User: A tryptophan near the C-terminus stands out in the binding site of this target, a SKP1-like protein from rosids. The binder is a nanobody.

Target sequence: MSTSRKIPLKSSDGEAFEVDEAVALKSQMIKHVVMDDCVEDGILLPEVTSKILSKVIEYCKKHVESPKSDDCATGAVDDDLKAWDAEFVKVDQDTLFDLILAANYLNIKSLLDLTCQTVLDLTEDNTLEELTKWYNI

Starting binder: EVKLVESGGGLVQPGGSLRLSCAASGSGSRMFLMGWYRQTPGKQRDLVADIPLFGNTKYGDSVKGRFTISRDNTKNTVYLQMNSLKPEDTAVYYCYGRNLLNQHYWGQGTQVTVSS

Predicted starting complex, target first:
Amino acid sequence: MSTSRKIPLKSSDGEAFEVDEAVALKSQMIKHVVMDDCVEDGILLPEVTSKILSKVIEYCKKHVESPKSDDCATGAVDDDLKAWDAEFVKVDQDTLFDLILAANYLNIKSLLDLTCQTVLDLTEDNTLEELTKWYNI
Amino acid sequence: EVKLVESGGGLVQPGGSLRLSCAASGSGSRMFLMGWYRQTPGKQRDLVADIPLFGNTKYGDSVKGRFTISRDNTKNTVYLQMNSLKPEDTAVYYCYGRNLLNQHYWGQGTQVTVSS
């Protein structure tokens, strides 16, 4: 079997990353660039720092390896992924903010849902109206 | 400690323009909502404009069409472009921010004076 294609990414602060195509395609934004064959010089991500991009790549790698599915025959695997996700979002609020921005920019819906749900959990007394406004945009 | 620092206030003639800036810094300073309020002596603070991370900006009725709010998330900064200024716009303008933990912060204010 041939090796998977590597997609070059460049963070806002200039750090270069090489990611497997399957990992990169978790981002619908990157998927559209790849489908238009516009990856010749790599994909510049001016909205995502190297610190945050490395965390996004980590998330996407885990979710390529352990796909989330309600119709999966192995419910125990789904619980392990949930535990991993819970640990992944144990970050300070500034990092959580930056993950939300990155997930929105890269159009990674599962990461956006995870991080937004984390905000709900952290604030406990949230005005549901404000968070609904956030999601319903 | 979160700090909001305004700049760009001053004295301007009617019909003139000013641009206010407010930079947020410190741990917890990434803001879901940023905005501007203003206060004249003897009155409460009124909303001038706000801008959420996602969603629609809001403007006070008296400034709609003349003022434009924007934000630069990489600089953690909110801007207020004020055009066609009127004497009624004379006030102290306060930067406002609310982070993901629903903590609210105010700047110390910057004076805007519109007078002939």

How do they meet?

Expert: All structures and binding outcomes here are computed predictions, not measurements. Numbering runs sequentially along each chain, without an antibody scheme.

That tryptophan, W134, meets the binder's F32 in CDR1, a loop that also hydrogen-bonds to target Q93 and D94. In CDR2, L53 and F54 cover target F97, I100, L101 and N104. In CDR3, L100 rests against target L96, F97 and V119. This design is the initial reference.

User: Would S29N with G55I likely compromise the binder's hold?

Expert: Yes, the predicted hold is far weaker. In the reference, CDR1's S29 grazes target Q93 and D94, while CDR2's G55 has no steady partner. The candidate cannot be placed reliably, so contacts don't explain the loss, though branched isoleucine may distort a turn that suits glycine.

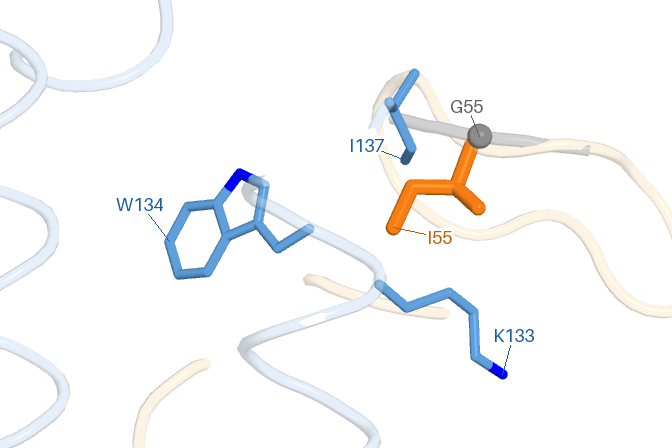
G55I is overlaid on the reference pose near target K133, W134 and I137, with the old residue gray, the new orange and the target blue. Throughout, dashed lines are the polar contacts of just the one model drawn; some don't hold up in repeat predictions, and the text doesn't count them.

User: Do G28E and R98Y make the association less stable?

Expert: Yes, it is predicted to be far less stable, with no dependable pose. CDR1's G28 normally bonds through its backbone to target Q93 and D94, while CDR3's R98 lacks a lasting contact. Glutamate might repel acidic D94, but neither mutation is isolated.

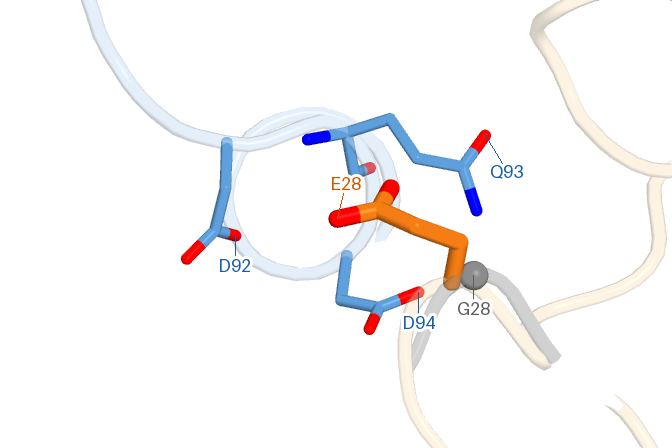
G28E is overlaid on the reference pose beside target D92, Q93 and D94.

User: What do R30G and F32L do to the strength of the complex?

Expert: They strengthen the modelled complex, and this candidate becomes the reference. In CDR1, R30 gives up its backbone bond to target D94, packing against D94 and F97, and salt bridge to D98; glycine only brushes Q93 and F97. Binder L32 still meets target W134. Elsewhere, binder S27 gains a hydrogen bond to target D94, and N99 stops packing against target Q93. Smaller residues may let the loop settle better.

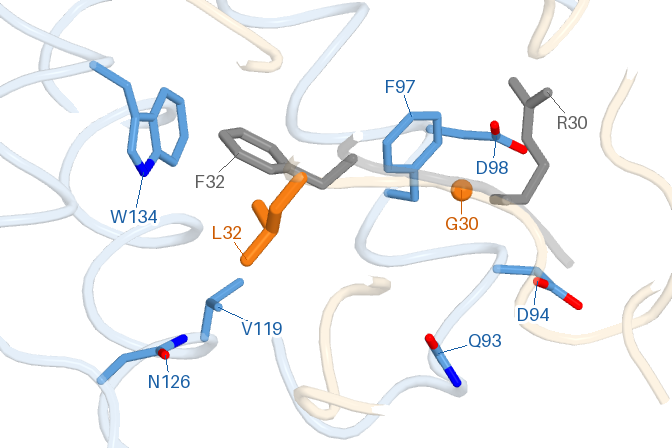
R30G and F32L appear with target Q93, D94, F97, D98 and W134.

User: Following S29Y and F54N, how does the binder compare with the reference?

Expert: It is predicted to bind far worse, and its placement is uncertain. Binder S29 only skims target D94, but F54 lies against target I100, N104 and W134. Small, polar asparagine probably covers that largely hydrophobic patch poorly.

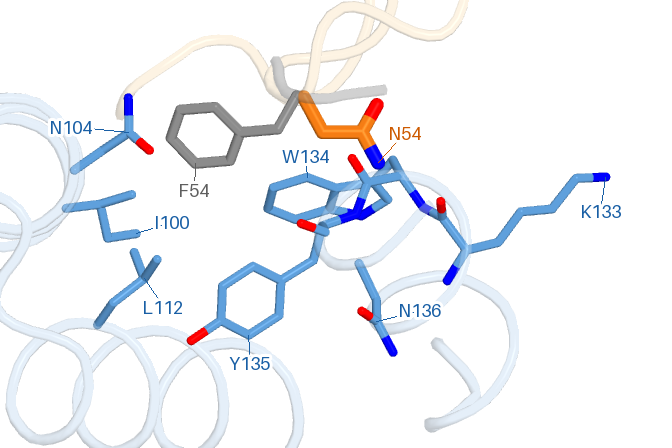
F54N is superimposed on the reference pose among target I100, N104 and W134.

User: What's the verdict on G26R with L100V?

Expert: Unfavourable, with much weaker predicted binding and no trustworthy pose. CDR1's G26 hardly reaches target D94, whereas L100 bonds through its backbone to target Q93 and nestles among L96, F97 and V119. Valine may be too short for that hollow.

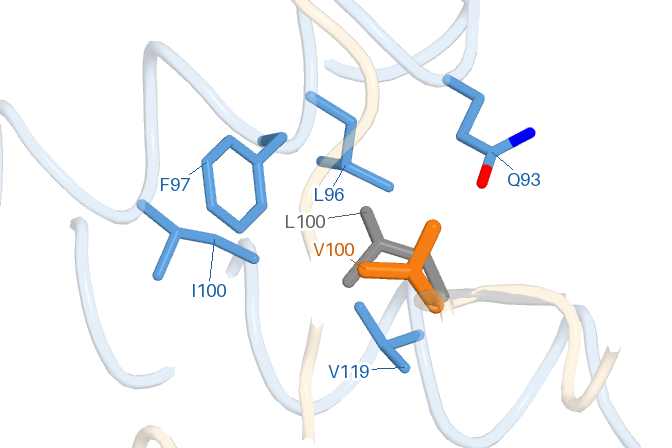
L100V is overlaid on the reference pose among target L96, F97 and V119.

User: Would P52F and F54Y be worth keeping?

Expert: No, computed binding declines sharply, and no clear pose emerges. Both original CDR2 residues touch target W134, and F54 also meets I100 and N104. Enlarging both could crowd this surface.

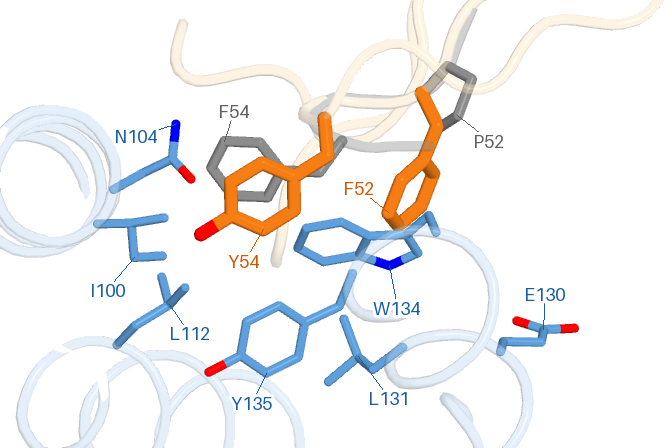
P52F and F54Y are superimposed on the reference pose near target I100, N104 and W134.

User: Would G30H and L53V likely compromise the hold?

Expert: Yes, the prediction is a large loss. Replacing glycine's glancing contacts, binder H30 leans on target D94 and F97 and hydrogen-bonds to D94 and D98. Binder V53 keeps target F97 but trades W134 for L101, and binder S27 loses its bond to target D94. Extra contacts evidently need not mean a better fit.

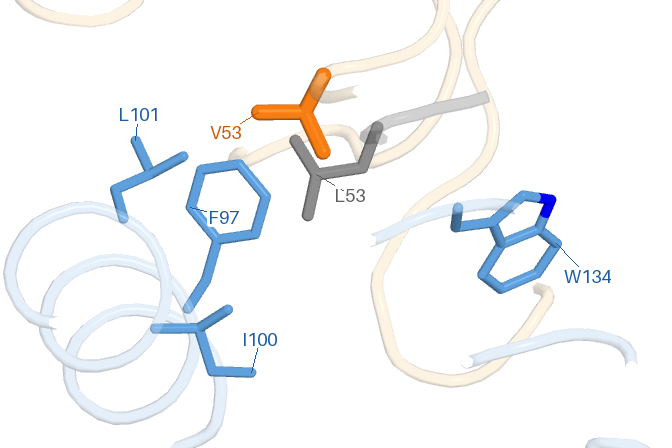
L53V appears with target F97, I100, L101 and W134.

User: Do G26P and L32M destabilize the association?

Expert: Yes, predicted stability drops greatly, leaving the pose unresolved. Binder G26 grazes target D94 in the reference, and L32 rests on target W134. Proline might constrain CDR1, or methionine might fit the ring less snugly.

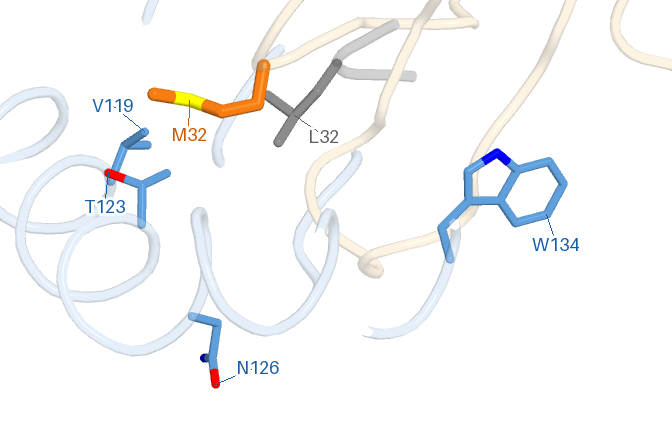
L32M appears with target V119, T123, N126 and W134.

User: What do L32H and F54L do to the complex's strength?

Expert: They are expected to weaken it. Binder H32 loses leucine's contact with target W134. Binder L54 keeps target N104 and reaches L112, but leaves I100 and W134. Reduced hydrophobic cover is a plausible cause.

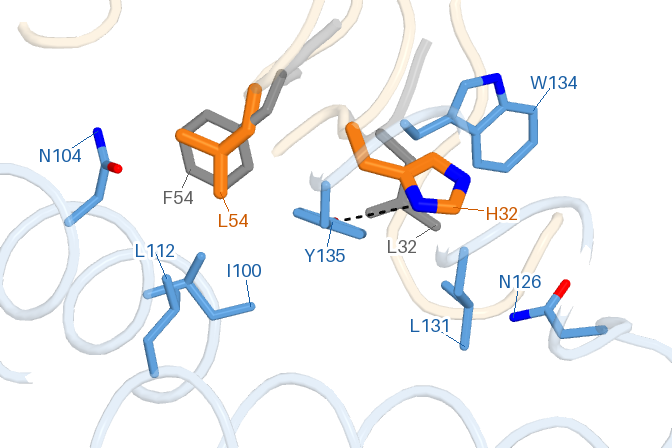
L32H and F54L appear with target I100, N104, L112 and W134.

User: After S27T and N99D, how does the candidate compare?

Expert: Its computed binding is far worse than the reference's, without a reliable pose. Binder S27 and CDR3's N99 normally hydrogen-bond to target D94 and Q93, respectively. An added methyl could disturb the former bond, while aspartate loses the amide donor and brings negative charge toward an acidic patch.

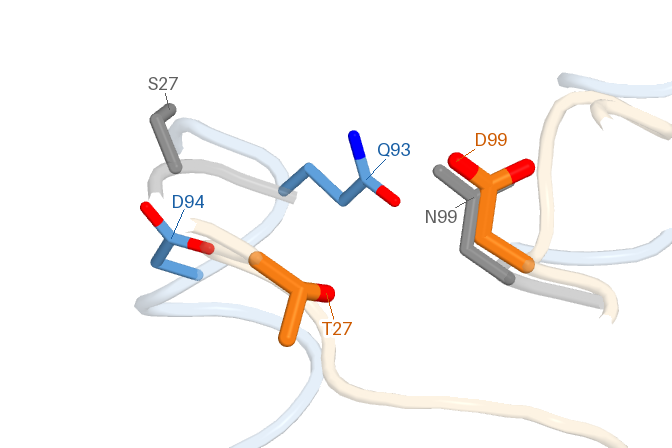
S27T and N99D are overlaid on the reference pose beside target Q93 and D94.

User: What's the verdict on P52A with N102S?

Expert: Favourable: predicted binding improves, and both mutations join the reference. Binder A52 retains proline's contact with target W134. In CDR3, N102 only skims target T123, D125 and N126, whereas serine settles against D125. Binder R98 gains a hydrogen bond to the target's D125 backbone, and binder L100 a backbone bond to target N126. Smaller side chains may let CDR3 approach more closely, though neither mutation earns the credit alone.

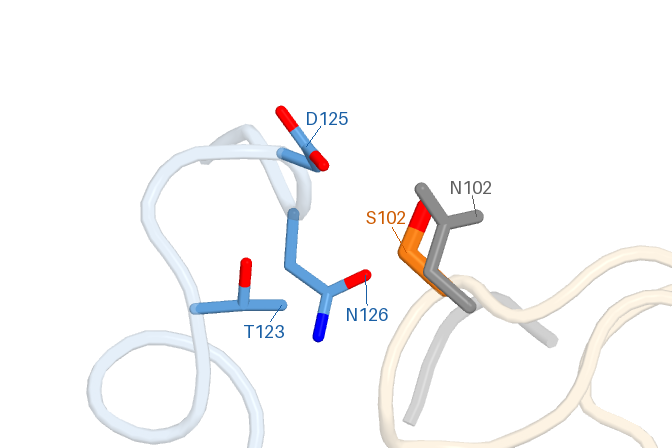
N102S appears with target T123, D125 and N126.

User: Would G30A and S102D be worth adopting?

Expert: No, modelled binding declines steeply. Binder A30 makes fuller contact with target F97, but D102 shifts from target D125 to T123, perhaps through charge repulsion. Binder S27 and R98 lose their bonds to target D94 and D125.

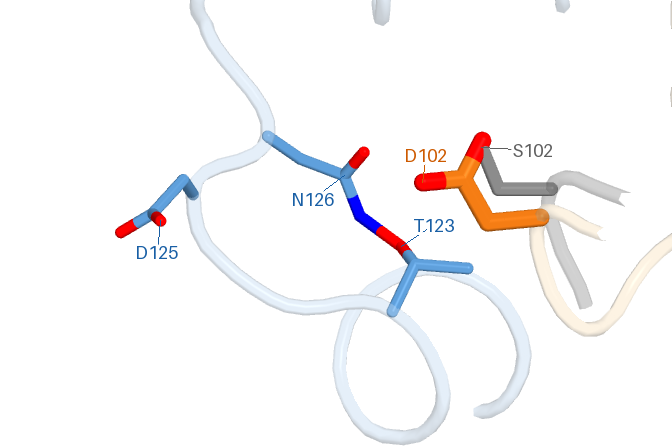
S102D appears with target T123, D125 and N126.

User: Would S27Y and R98E likely loosen the hold?

Expert: Yes, it is predicted to loosen. Binder Y27 touches target D94 without serine's hydrogen bond. In this reference, binder R98 bonds to target D125 and N126, pairs with E130 and lies against W134. Glutamate instead forms a salt bridge to target K133, apparently a poor exchange. Binder N99 and L100 also lose hydrogen bonding.

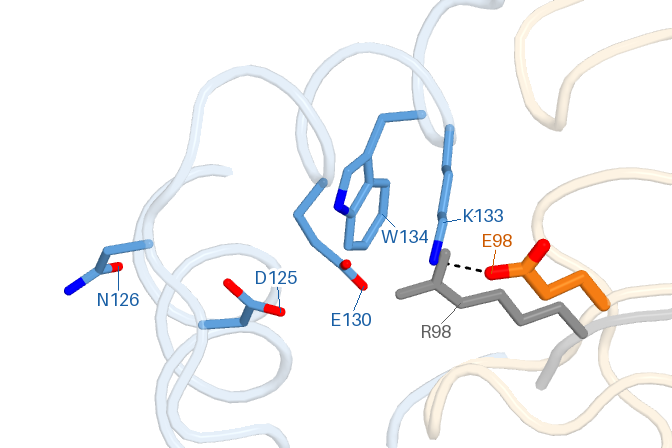
R98E appears with target D125, N126, E130, K133 and W134.

User: Do L53E and L100F make the association less stable?

Expert: Yes, much less so in the prediction, which gives no dependable pose. Both binder leucines touch target F97, with L100 also against L96, I100 and V119. Glutamate probably suits this oily surface badly, and phenylalanine may overfill it.

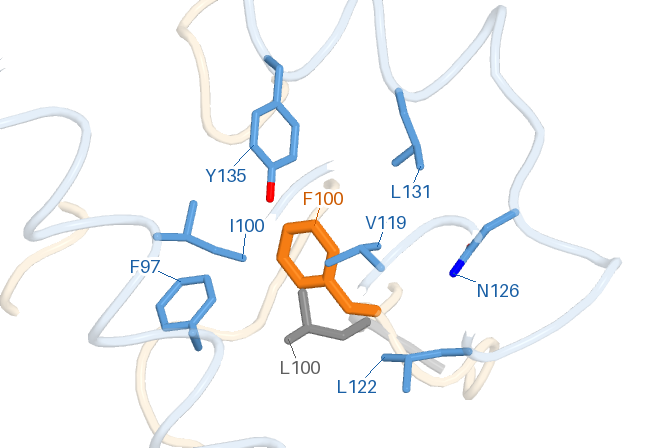
L100F is overlaid on the reference pose among target F97, I100 and V119.

User: What do R98K and S102R do to the complex?

Expert: They weaken its predicted binding. Binder K98 keeps the charge but none of arginine's steady contacts, suggesting that the flat, hydrogen-bonding guanidinium group matters. Binder R102 meets target T123 instead of D125 and may share the blame.

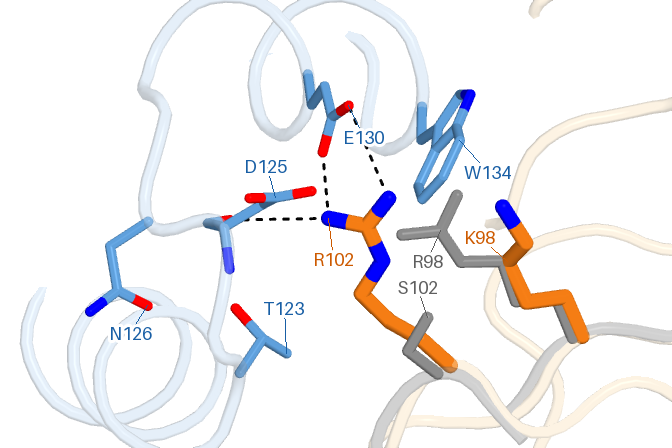
R98K and S102R appear with target T123, D125, N126, E130 and W134.

User: Following L32F and L33M, how does binding compare?

Expert: It is computed to be far worse than the reference's. Both CDR1 leucines rest on target W134; F32 still does, but M33 scarcely reaches it. CDR3 loses contacts with target D125 and N126, so extra bulk may displace that neighbouring loop.

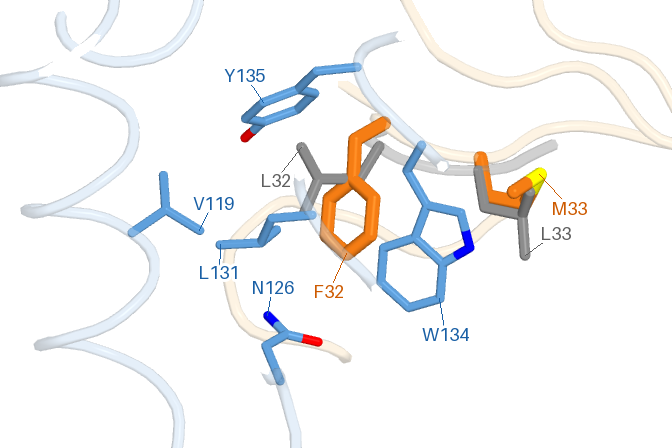
L32F and L33M appear with target N126, L131, W134 and Y135.

User: What's the verdict on L100M with L101E?

Expert: Unfavourable, with far weaker expected binding. Binder M100 keeps leucine's packing partners. Binder E101 hydrogen-bonds to target Q93 but abandons L122, and binder R98 and S102 lose their contacts with target D125. Swapping a hydrophobic contact for a charge may be the greater cost.

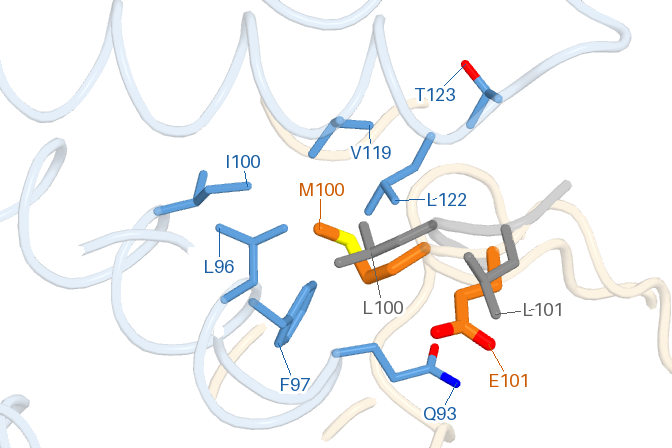
L100M and L101E appear with target Q93, F97, V119 and L122.

User: Which design is best overall?

Expert: The one carrying R30G, F32L, P52A and N102S, which has a confidently modelled interface and is predicted to bind far better than the start.

Final binder: EVKLVESGGGLVQPGGSLRLSCAASGSGSGMLLMGWYRQTPGKQRDLVADIALFGNTKYGDSVKGRFTISRDNTKNTVYLQMNSLKPEDTAVYYCYGRNLLSQHYWGQGTQVTVSS

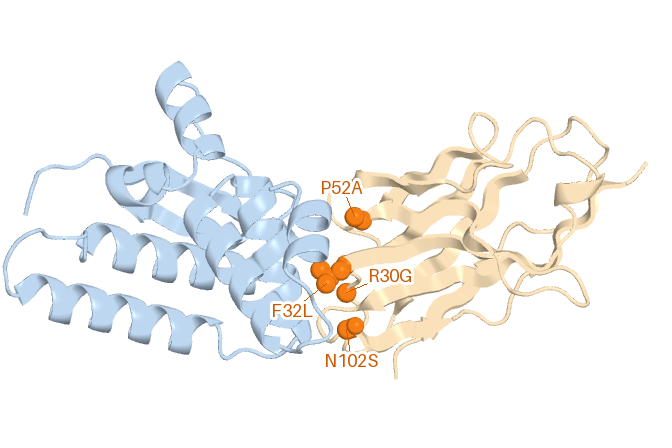
The whole complex shows the target pale blue and the binder pale orange, with side chains changed from the start as orange spheres.

User: What does this target want from a binder?

Expert: The predictions favour a hydrophobic core: binder L100 against target L96, F97, I100 and V119; binder L101 against L122; L53 against target F97; aromatic F54 against target I100, N104, L112 and Y135; and aliphatic L32, L33 and A52 around target W134.

At the edges, they favour hydrogen bonds from binder S27, G28 and N99 to target D94 and Q93, and arginine at binder position 98 for target D125, N126 and E130. Small residues suit binder positions 30 and 102, glycine and serine respectively.

Because mutations come in pairs, individual preferences remain inferences. Still, the predictions argue against charges on the hydrophobic core, acids near target D94 or D125, and added bulk around W134.